# Fitting an antibody Fv to eukaryotic translation initiation factor 5A

This site on metazoan eukaryotic translation initiation factor 5A mixes exposed hydrophobic side chains with many acidic ones, often on loops. A binder has to cover the greasy patches without stripping water from charged groups that it cannot pair. All structures and binding effects here are computed rather than measured, and they may be mistaken.

Target sequence: MGDVQEDIDNDSDFQTTESGASQSYPQQCSALRKNGHVIMKGHPCKIVEMSTSKTGKHGHAKVHMVGIDIFTGKKYEDICPSTHNMNVPHVKRNDYQLVDINDGYASLMEDSGETRDDLTVPKNDIGAEITKNFEEGDTLMVTVLSSMGSEVIIGTKPVTK

Starting antibody: VH: EVQLQQSGAELVKPGSSVKISCKTSGDYFIYLPRNWVKQSHGKSLEWIGNILPLVDDTRYNQKFKGKATLTVDKSSSTAYIQLNSLTSEDSAVYYCARTLNTFGRASRFIMEYWGQGTTLTVSS VL: DIVMTQSPASLSASVGDTVTITCRASEFIRKYLTWYQQKQGGSPQLLVYAASNLADAVPSRFSGSGSGTQFSLKINRLQPEDFGTYYCQHSRSRHGAFGGGTKLEIK

This is the structural model for those sequences.
Amino acid sequence: MGDVQEDIDNDSDFQTTESGASQSYPQQCSALRKNGHVIMKGHPCKIVEMSTSKTGKHGHAKVHMVGIDIFTGKKYEDICPSTHNMNVPHVKRNDYQLVDINDGYASLMEDSGETRDDLTVPKNDIGAEITKNFEEGDTLMVTVLSSMGSEVIIGTKPVTK
Amino acid sequence: EVQLQQSGAELVKPGSSVKISCKTSGDYFIYLPRNWVKQSHGKSLEWIGNILPLVDDTRYNQKFKGKATLTVDKSSSTAYIQLNSLTSEDSAVYYCARTLNTFGRASRFIMEYWGQGTTLTVSS
Amino acid sequence: DIVMTQSPASLSASVGDTVTITCRASEFIRKYLTWYQQKQGGSPQLLVYAASNLADAVPSRFSGSGSGTQFSLKINRLQPEDFGTYYCQHSRSRHGAFGGGTKLEIK
Repeated sequence: MGDVQEDIDNDSDFQTTESGASQSYPQQCSALRKNGHVIMKGHPCKIVEMSTSKTGKHGHAKVHMVGIDIFTGKKYEDICPSTHNMNVPHVKRNDYQLVDINDGYASLMEDSGETRDDLTVPKNDIGAEITKNFEEGDTLMVTVLSSMGSEVIIGTKPVTK
Repeated sequence: EVQLQQSGAELVKPGSSVKISCKTSGDYFIYLPRNWVKQSHGKSLEWIGNILPLVDDTRYNQKFKGKATLTVDKSSSTAYIQLNSLTSEDSAVYYCARTLNTFGRASRFIMEYWGQGTTLTVSS
Repeated sequence: DIVMTQSPASLSASVGDTVTITCRASEFIRKYLTWYQQKQGGSPQLLVYAASNLADAVPSRFSGSGSGTQFSLKINRLQPEDFGTYYCQHSRSRHGAFGGGTKLEIK
């Protein structure tokens, strides 16, 4: 006779593997690329514009960047000498099947069958869409954005099956 | 380097309210939760609640609903706890703490950096 | 509610000793168990998370173990700076409750 409760350790609960030792890594500014990521003024951004200019008598190249915060959508600009480092955030997007909403919390299931229930449905138009569609009986996937130690539901799509 | 600086000690009368601040430096303020913890003299730690500034998501220990209100001021990188209808049982040290910078289930409660604590004394 | 029971409540030991502090959960909490150290007059400090992962800068003489409902913190070769109070905390899902603490005093 086995134990009453199933004990399934979920290693994805804590991303403490080798890649999770730091939330960002340094990268030379000249190696950054449009559509890549960079931390701008403390904000994890997707780079949407880049240009390089030579300024001053000494001919030092400067990289001008425009980025959009991946969580808030706010725009940031920064200038970095091409030989200096900026920090690049680790960014992950994972899709989960939405299996329940309870007291504002989403119960999310991976393809493996493992579940998590620690994330809230966003209090915005996306969250309203998720809630409406789920209550109407739709089978939904939600997209979770993970970066800078935060995980937030940022989108939804129907299950293709 | 992350530092959490709390406001100073408070001596207040029963029935009043108090607001304790916790200012963060050296940190990505809006992306990591702030936890609040109570420690009564000679007693263990009690989790009060936390707030994720990014989406203003607040969560409370049921025991403290109605007693505590958690807020943030993003422009000053400051988290607040307001305690209402104070009694002598609210006398304690109150800590703010920032979550460990990691991902995963229940990570929101793992408190890596702690403020120095704020002593609240409620005396008639 | 999940109740965390620590034992012993207090413990006297000498520098150089090896000690073990235990923590028991009233319900199954998998590996969602955290250990903190609070020195006299100071704030709590993170030691171990997810039952066995040492926090940054924590000496390797500390080790955590256990899963389910039974957990231990082991301190090898006690140093003068190790004396203080140790707290366990469950961190399952949406709530975190602390144990009653174990006071480690110098003999």

Numbering runs sequentially along each chain, not by an antibody scheme. Binder residues are marked heavy or light, and unmarked residues belong to the target. Each variant is built on and compared with the template, the best design so far.

## Heavy L54R and light Y32R

Heavy Leu54 in CDR-H2 rests against Phe71, while light Tyr32 in CDR-L1 contacts Phe14 and hydrogen-bonds to Asp13. What happens when both become arginine?

Result: The pair is predicted to weaken binding greatly. No reliable binding arrangement emerges, so the new contacts are unknown. Placing charges against two phenylalanine rings may be costly, though neither swap is tested alone.

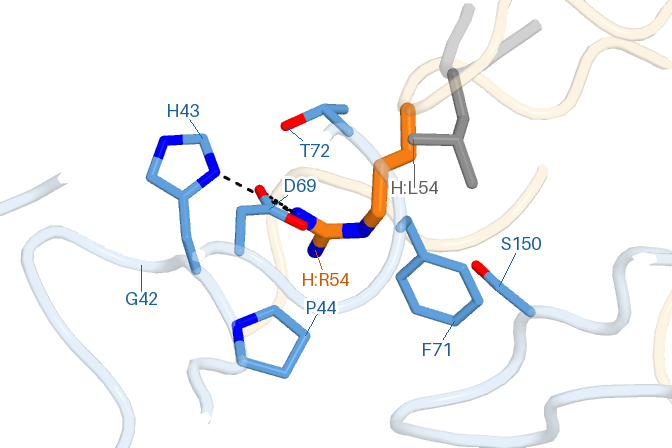
Heavy L54R near Phe71 and Asp69, with the old side chain gray, the new one orange and target residues blue. Dashes in these pictures mark polar contacts in a single prediction; the text counts only contacts that most of the models share.

## Heavy N101E/I110T and light S93K

In CDR-H3, heavy Asn101 hydrogen-bonds to Gln23 and the Gly149 backbone, and heavy Ile110 leans on Phe14. Light Ser93 in CDR-L3 hydrogen-bonds to Asp117. How do glutamate, threonine and lysine compare?

Result: The modelled interface deteriorates. Heavy Glu101 keeps Gln23 but loses Gly149, heavy Thr110 leaves Phe14, and light Lys93 only grazes Asp118. Lost packing and hydrogen bonds probably contribute, as may repulsion, since heavy Arg105 and heavy Arg108 now approach Arg116.

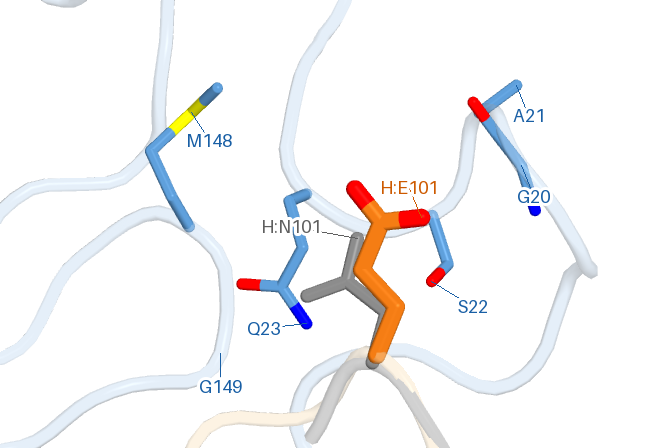
Heavy N101E beside Gln23, Met148 and Gly149.

## Heavy D57N/F103W and light R94L

Heavy Asp57 in CDR-H2 hydrogen-bonds to Thr120. Heavy Phe103 in CDR-H3 pairs backbones with Gln15 and lies against Ser146, Ser147, Gly149 and Glu151. Light Arg94 touches Tyr105 and forms a salt bridge with Asp117. What follows from removing both charges and enlarging the ring?

Result: This variant comes out behind in the prediction. Heavy Trp103 loses Gln15 and reaches Gln23, His90 and Lys92. Heavy Asn57 and light Leu94 still touch the target but without their polar bonds, a plausible part of the cost.

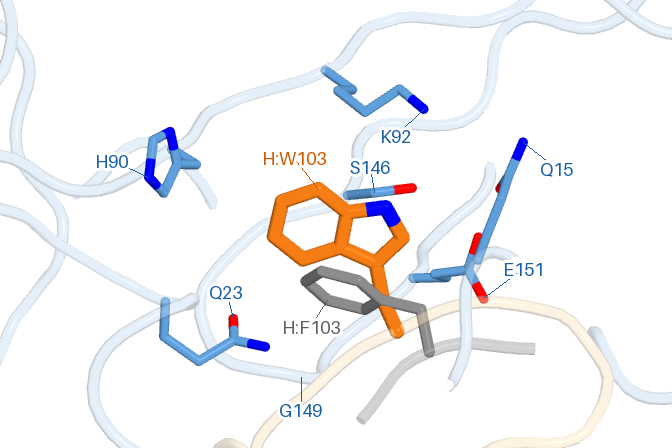
Heavy F103W among Gln15, His90, Lys92 and Glu151.

## Heavy L32P/R105H and light R30S

Heavy Leu32 in CDR-H1 touches Gly149. Heavy Arg105 in CDR-H3 forms a salt bridge with Asp13, bonds to the Thr115 backbone and contacts Arg116 and Asp118. Light Arg30 in CDR-L1 has no lasting partner. What do proline, histidine and serine do here?

Result: Predicted binding is about unchanged, and the template stays. Heavy His105 sits against Glu114 and Arg116, while heavy Pro32 and light Ser30 only brush the target. The Asp13 salt bridge seems dispensable, unless the other changes offset its loss.

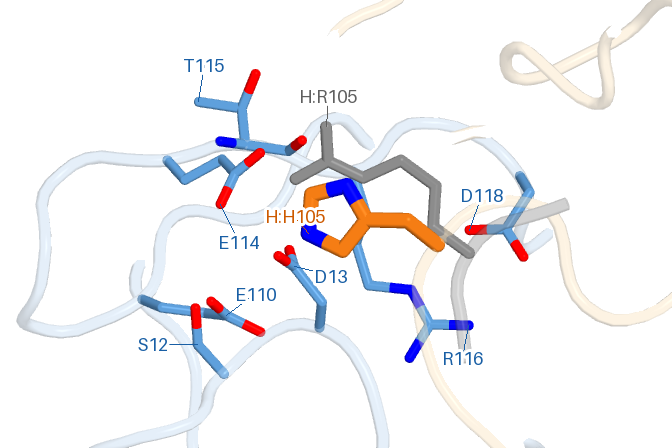
Heavy R105H with Asp13, Glu114 and Arg116.

## Heavy D57S/S107G and light R30S

Heavy Asp57 bonds to Thr120, heavy Ser107 in CDR-H3 skims Phe14, and light Arg30 is unengaged. How does the complex respond when all three shrink?

Result: The swaps are predicted to destabilize the complex severely, leaving no trustworthy placement of the antibody. Light R30S is tolerated in the previous combination, so suspicion falls on a lost Thr120 bond or a CDR-H3 loosened by glycine.

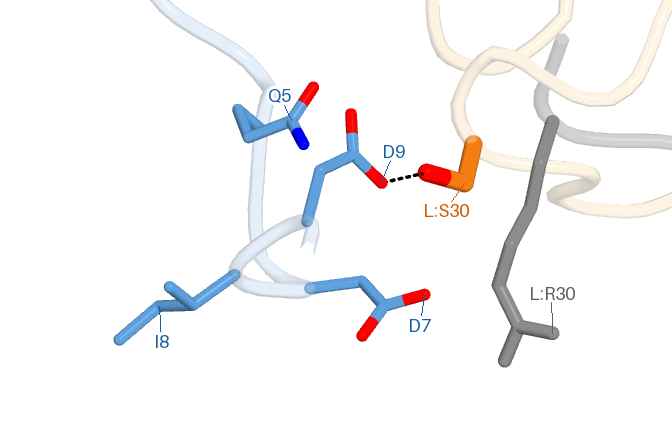
Light R30S with Gln5, Asp7, Ile8 and Asp9.

## Heavy N101P/F103T

Heavy Asn101 links Gln23 and Gly149, and heavy Phe103 spans from Gln15 to Glu151. What comes of a rigid proline and a small, branched threonine?

Result: This variant comes out ahead in the prediction and becomes the template. Heavy Pro101 rests on Gln23, heavy Thr103 makes only glancing contacts, and heavy Arg59 loses its hydrogen bond to Tyr105. These contacts do not explain the gain. Proline may help preshape the loop, but the swaps cannot be separated.

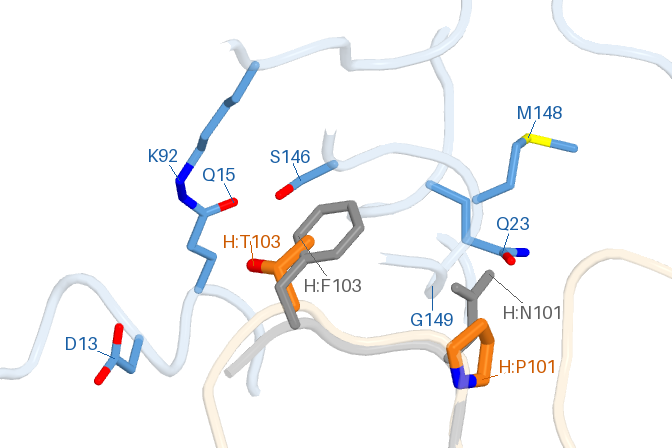
Heavy N101P/F103T near Gln15, Gln23, Ser146 and Gly149.

## Heavy T102I

Between those two positions, heavy Thr102 just reaches Gln15 and Gly149. Does a nonpolar isoleucine make a difference?

Result: The prediction stays level, and the swap is not kept. Heavy Ile102 meets Gly20. Elsewhere, light Arg30 gains a salt bridge with Asp13 as heavy Arg105 loses one with Glu110, changes that may cancel.

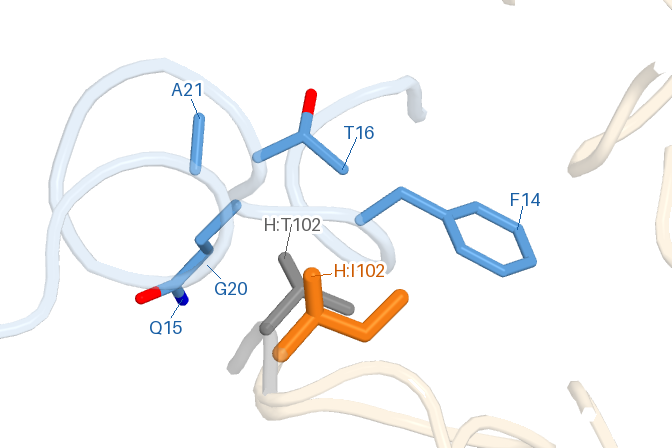
Heavy T102I beside Gln15 and Gly20.

## Heavy R105P and light K31N/R92Y

In the template, heavy Arg105 pairs with Asp13, Glu110 and Glu114, bonds to the Thr115 backbone and touches Arg116. Light Lys31 pairs with Asp11, and light Arg92 in CDR-L3 has no regular contact. What is the effect of removing these positive charges?

Result: The swaps are predicted to strengthen binding, and all are carried forward. Heavy Pro105 keeps only Arg116, light Asn31 grazes Asn10 and Phe14, and light Tyr92 stays unengaged. Heavy Arg59 regains its Tyr105 bond, although heavy Asp57 loses its bond to Thr120. Exposed salt bridges often yield little in water, and a stiffer CDR-H3 might outweigh them.

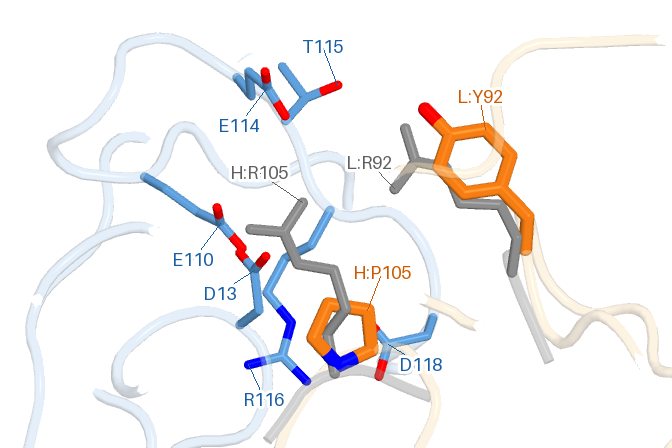
Heavy R105P and light R92Y, with Asp13, Glu114 and Arg116.

## Heavy V55I

Heavy Val55 in CDR-H2 lies against Val152, on a target strand. What does one more carbon do?

Result: The modelled interface improves, making this the template. Heavy Ile55 still meets Val152, heavy Tyr31 gains packing with His43 and Met148, and heavy Asp57 recovers its Thr120 bond. The gain belongs to this swap alone, perhaps because fuller hydrophobic packing settles the neighbouring loops.

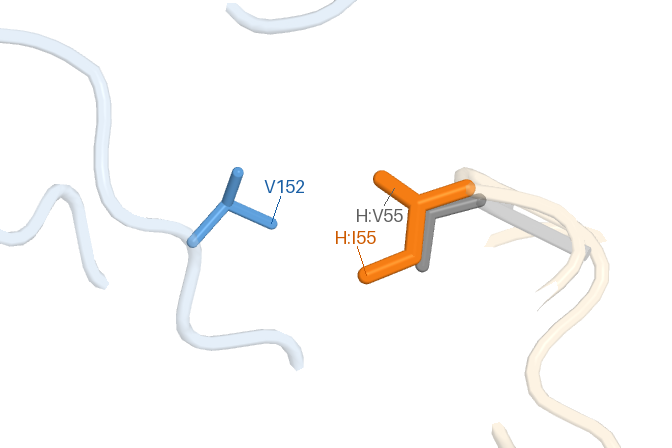
Heavy V55I next to Val152.

## Heavy Y28F/T102I/R108G

Heavy Tyr28 in CDR-H1 covers Met148, heavy Thr102 brushes Glu18, Gln23 and Gly149, and heavy Arg108 in CDR-H3 holds no target residue. What if each loses its polar group?

Result: Together they are predicted to weaken binding. Heavy Phe28 leaves Met148, heavy Ile102 makes only faint contact, and heavy Gly108 has no partner. Light Arg94 loses its bonds to Asp117, suggesting a disturbance that spreads across the interface.

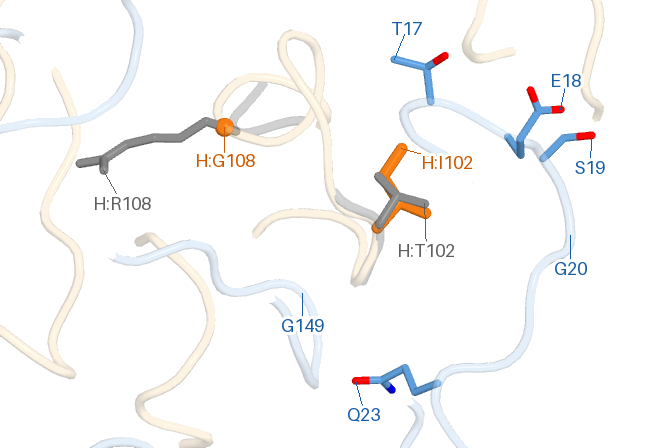
Heavy T102I/R108G with Glu18, Gln23 and Gly149.

## Heavy Y28F/R34Y/R108G

Heavy Tyr28 again starts on Met148, while neither heavy Arg34 in CDR-H1 nor heavy Arg108 engages the target. How does this combination fare?

Result: It falls behind the template in the prediction. Heavy Phe28 contacts Gly42 and Met148 this time, and the other two remain unengaged. Heavy Tyr31 loses packing with His43 and Met148, and heavy Asp57 loses its Thr120 bond, so the cost may be indirect.

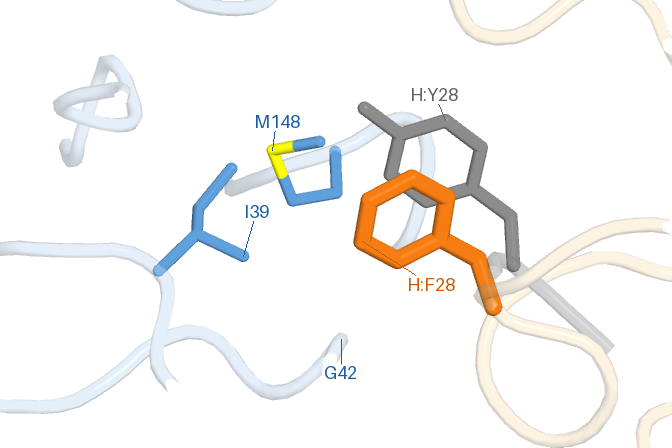
Heavy Y28F near Ile39, Gly42 and Met148.

## Heavy P33A/A106G

Heavy Pro33 in CDR-H1 and heavy Ala106 in CDR-H3 make no persistent target contact. Does more backbone freedom matter here?

Result: The modelled complex is about as stable as before, so the template stands. The heavy Gly106 backbone bonds to Asp118 while light Arg94 stops touching that residue, possibly an even trade.

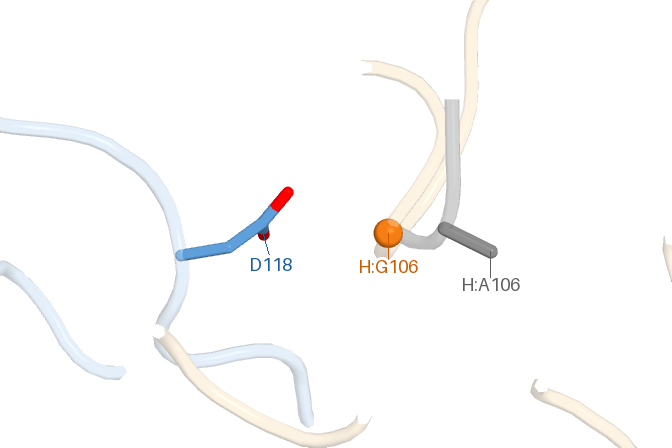
Heavy A106G beside Asp118.

## Heavy I30Y/P105Y and light N31H

Heavy Ile30 in CDR-H1 skims Thr72, heavy Pro105 rests on Arg116, and light Asn31 now has no stable partner. What happens with aromatic rings at all three?

Result: The swaps are predicted to destabilize the complex. Heavy Tyr105 contacts Arg116 and Asp118 and hydrogen-bonds to Asp117, but the other rings find no partner and the antibody shifts on the target. That shift, or losing proline's restraint, may outweigh the added contacts.

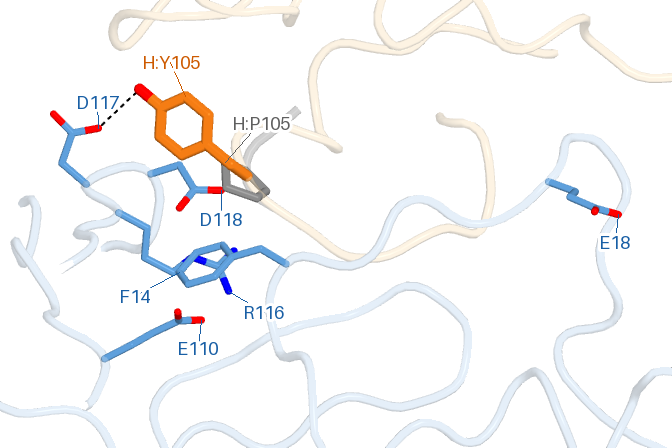
Heavy P105Y with Arg116, Asp117 and Asp118.

## Heavy R34Y

Heavy Arg34 has no consistent contact with the target. What does tyrosine do there on its own?

Result: Predicted binding hardly moves, and the swap is not adopted. Heavy Tyr34 is likewise unengaged. Since heavy T102I is also neutral alone, albeit on an earlier template, the shared heavy Y28F/R108G pair is the likelier cause of the two setbacks involving it.

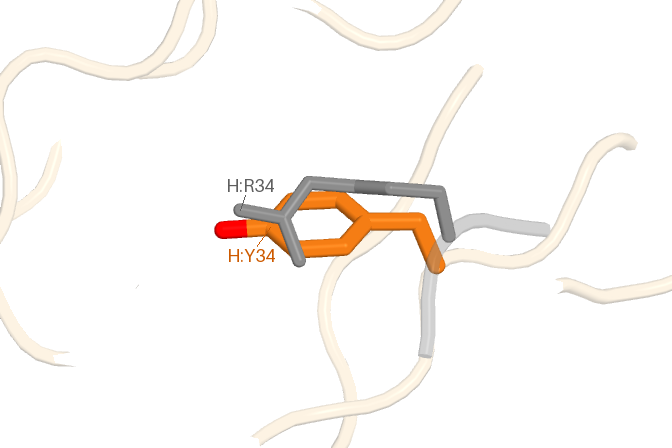
Heavy R34Y, with no target residue near enough to draw.

## The resulting design

The best design carries heavy V55I/N101P/F103T/R105P and light K31N/R92Y. It comes out far ahead of the start in the prediction, with a confidently modelled interface.

Final sequence: VH: EVQLQQSGAELVKPGSSVKISCKTSGDYFIYLPRNWVKQSHGKSLEWIGNILPLIDDTRYNQKFKGKATLTVDKSSSTAYIQLNSLTSEDSAVYYCARTLPTTGPASRFIMEYWGQGTTLTVSS VL: DIVMTQSPASLSASVGDTVTITCRASEFIRNYLTWYQQKQGGSPQLLVYAASNLADAVPSRFSGSGSGTQFSLKINRLQPEDFGTYYCQHSYSRHGAFGGGTKLEIK

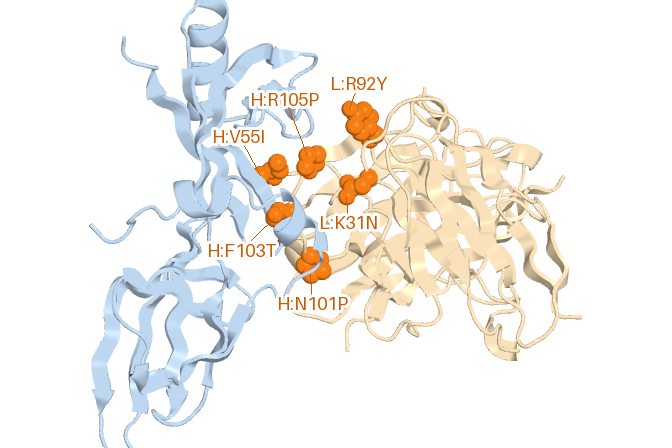
The whole final complex, with the target pale blue, the binder pale orange and side chains that differ from the start as orange spheres.

## What does this target want from a binder?

The predictions favor hydrophobic cover with well-placed polar bonds. Heavy Tyr31, never varied, lies against Pro44, Phe71 and Met148 and hydrogen-bonds to His43 and Asp69. Around it, heavy Tyr28 covers Met148, heavy Leu54 meets Phe71, and heavy Ile55 suits Val152 better than valine does.

Heavy Asp57 and heavy Arg59 supply hydrogen bonds to Thr120, while light Arg94 pairs with Asp117 and light Arg30 with Glu114. In CDR-H3, the models prefer compact residues: heavy Pro101 on Gln23, heavy Thr103 on Glu151 and heavy Pro105 on Arg116, although each arrives alongside other swaps.

The predictions disfavor combinations that put arginine against the target's phenylalanines, replace heavy Asp57, or introduce glycine at heavy positions 107 or 108. Despite the acidic surface, extra positive charge is no dependable route to stronger predicted binding, and neither are larger rings.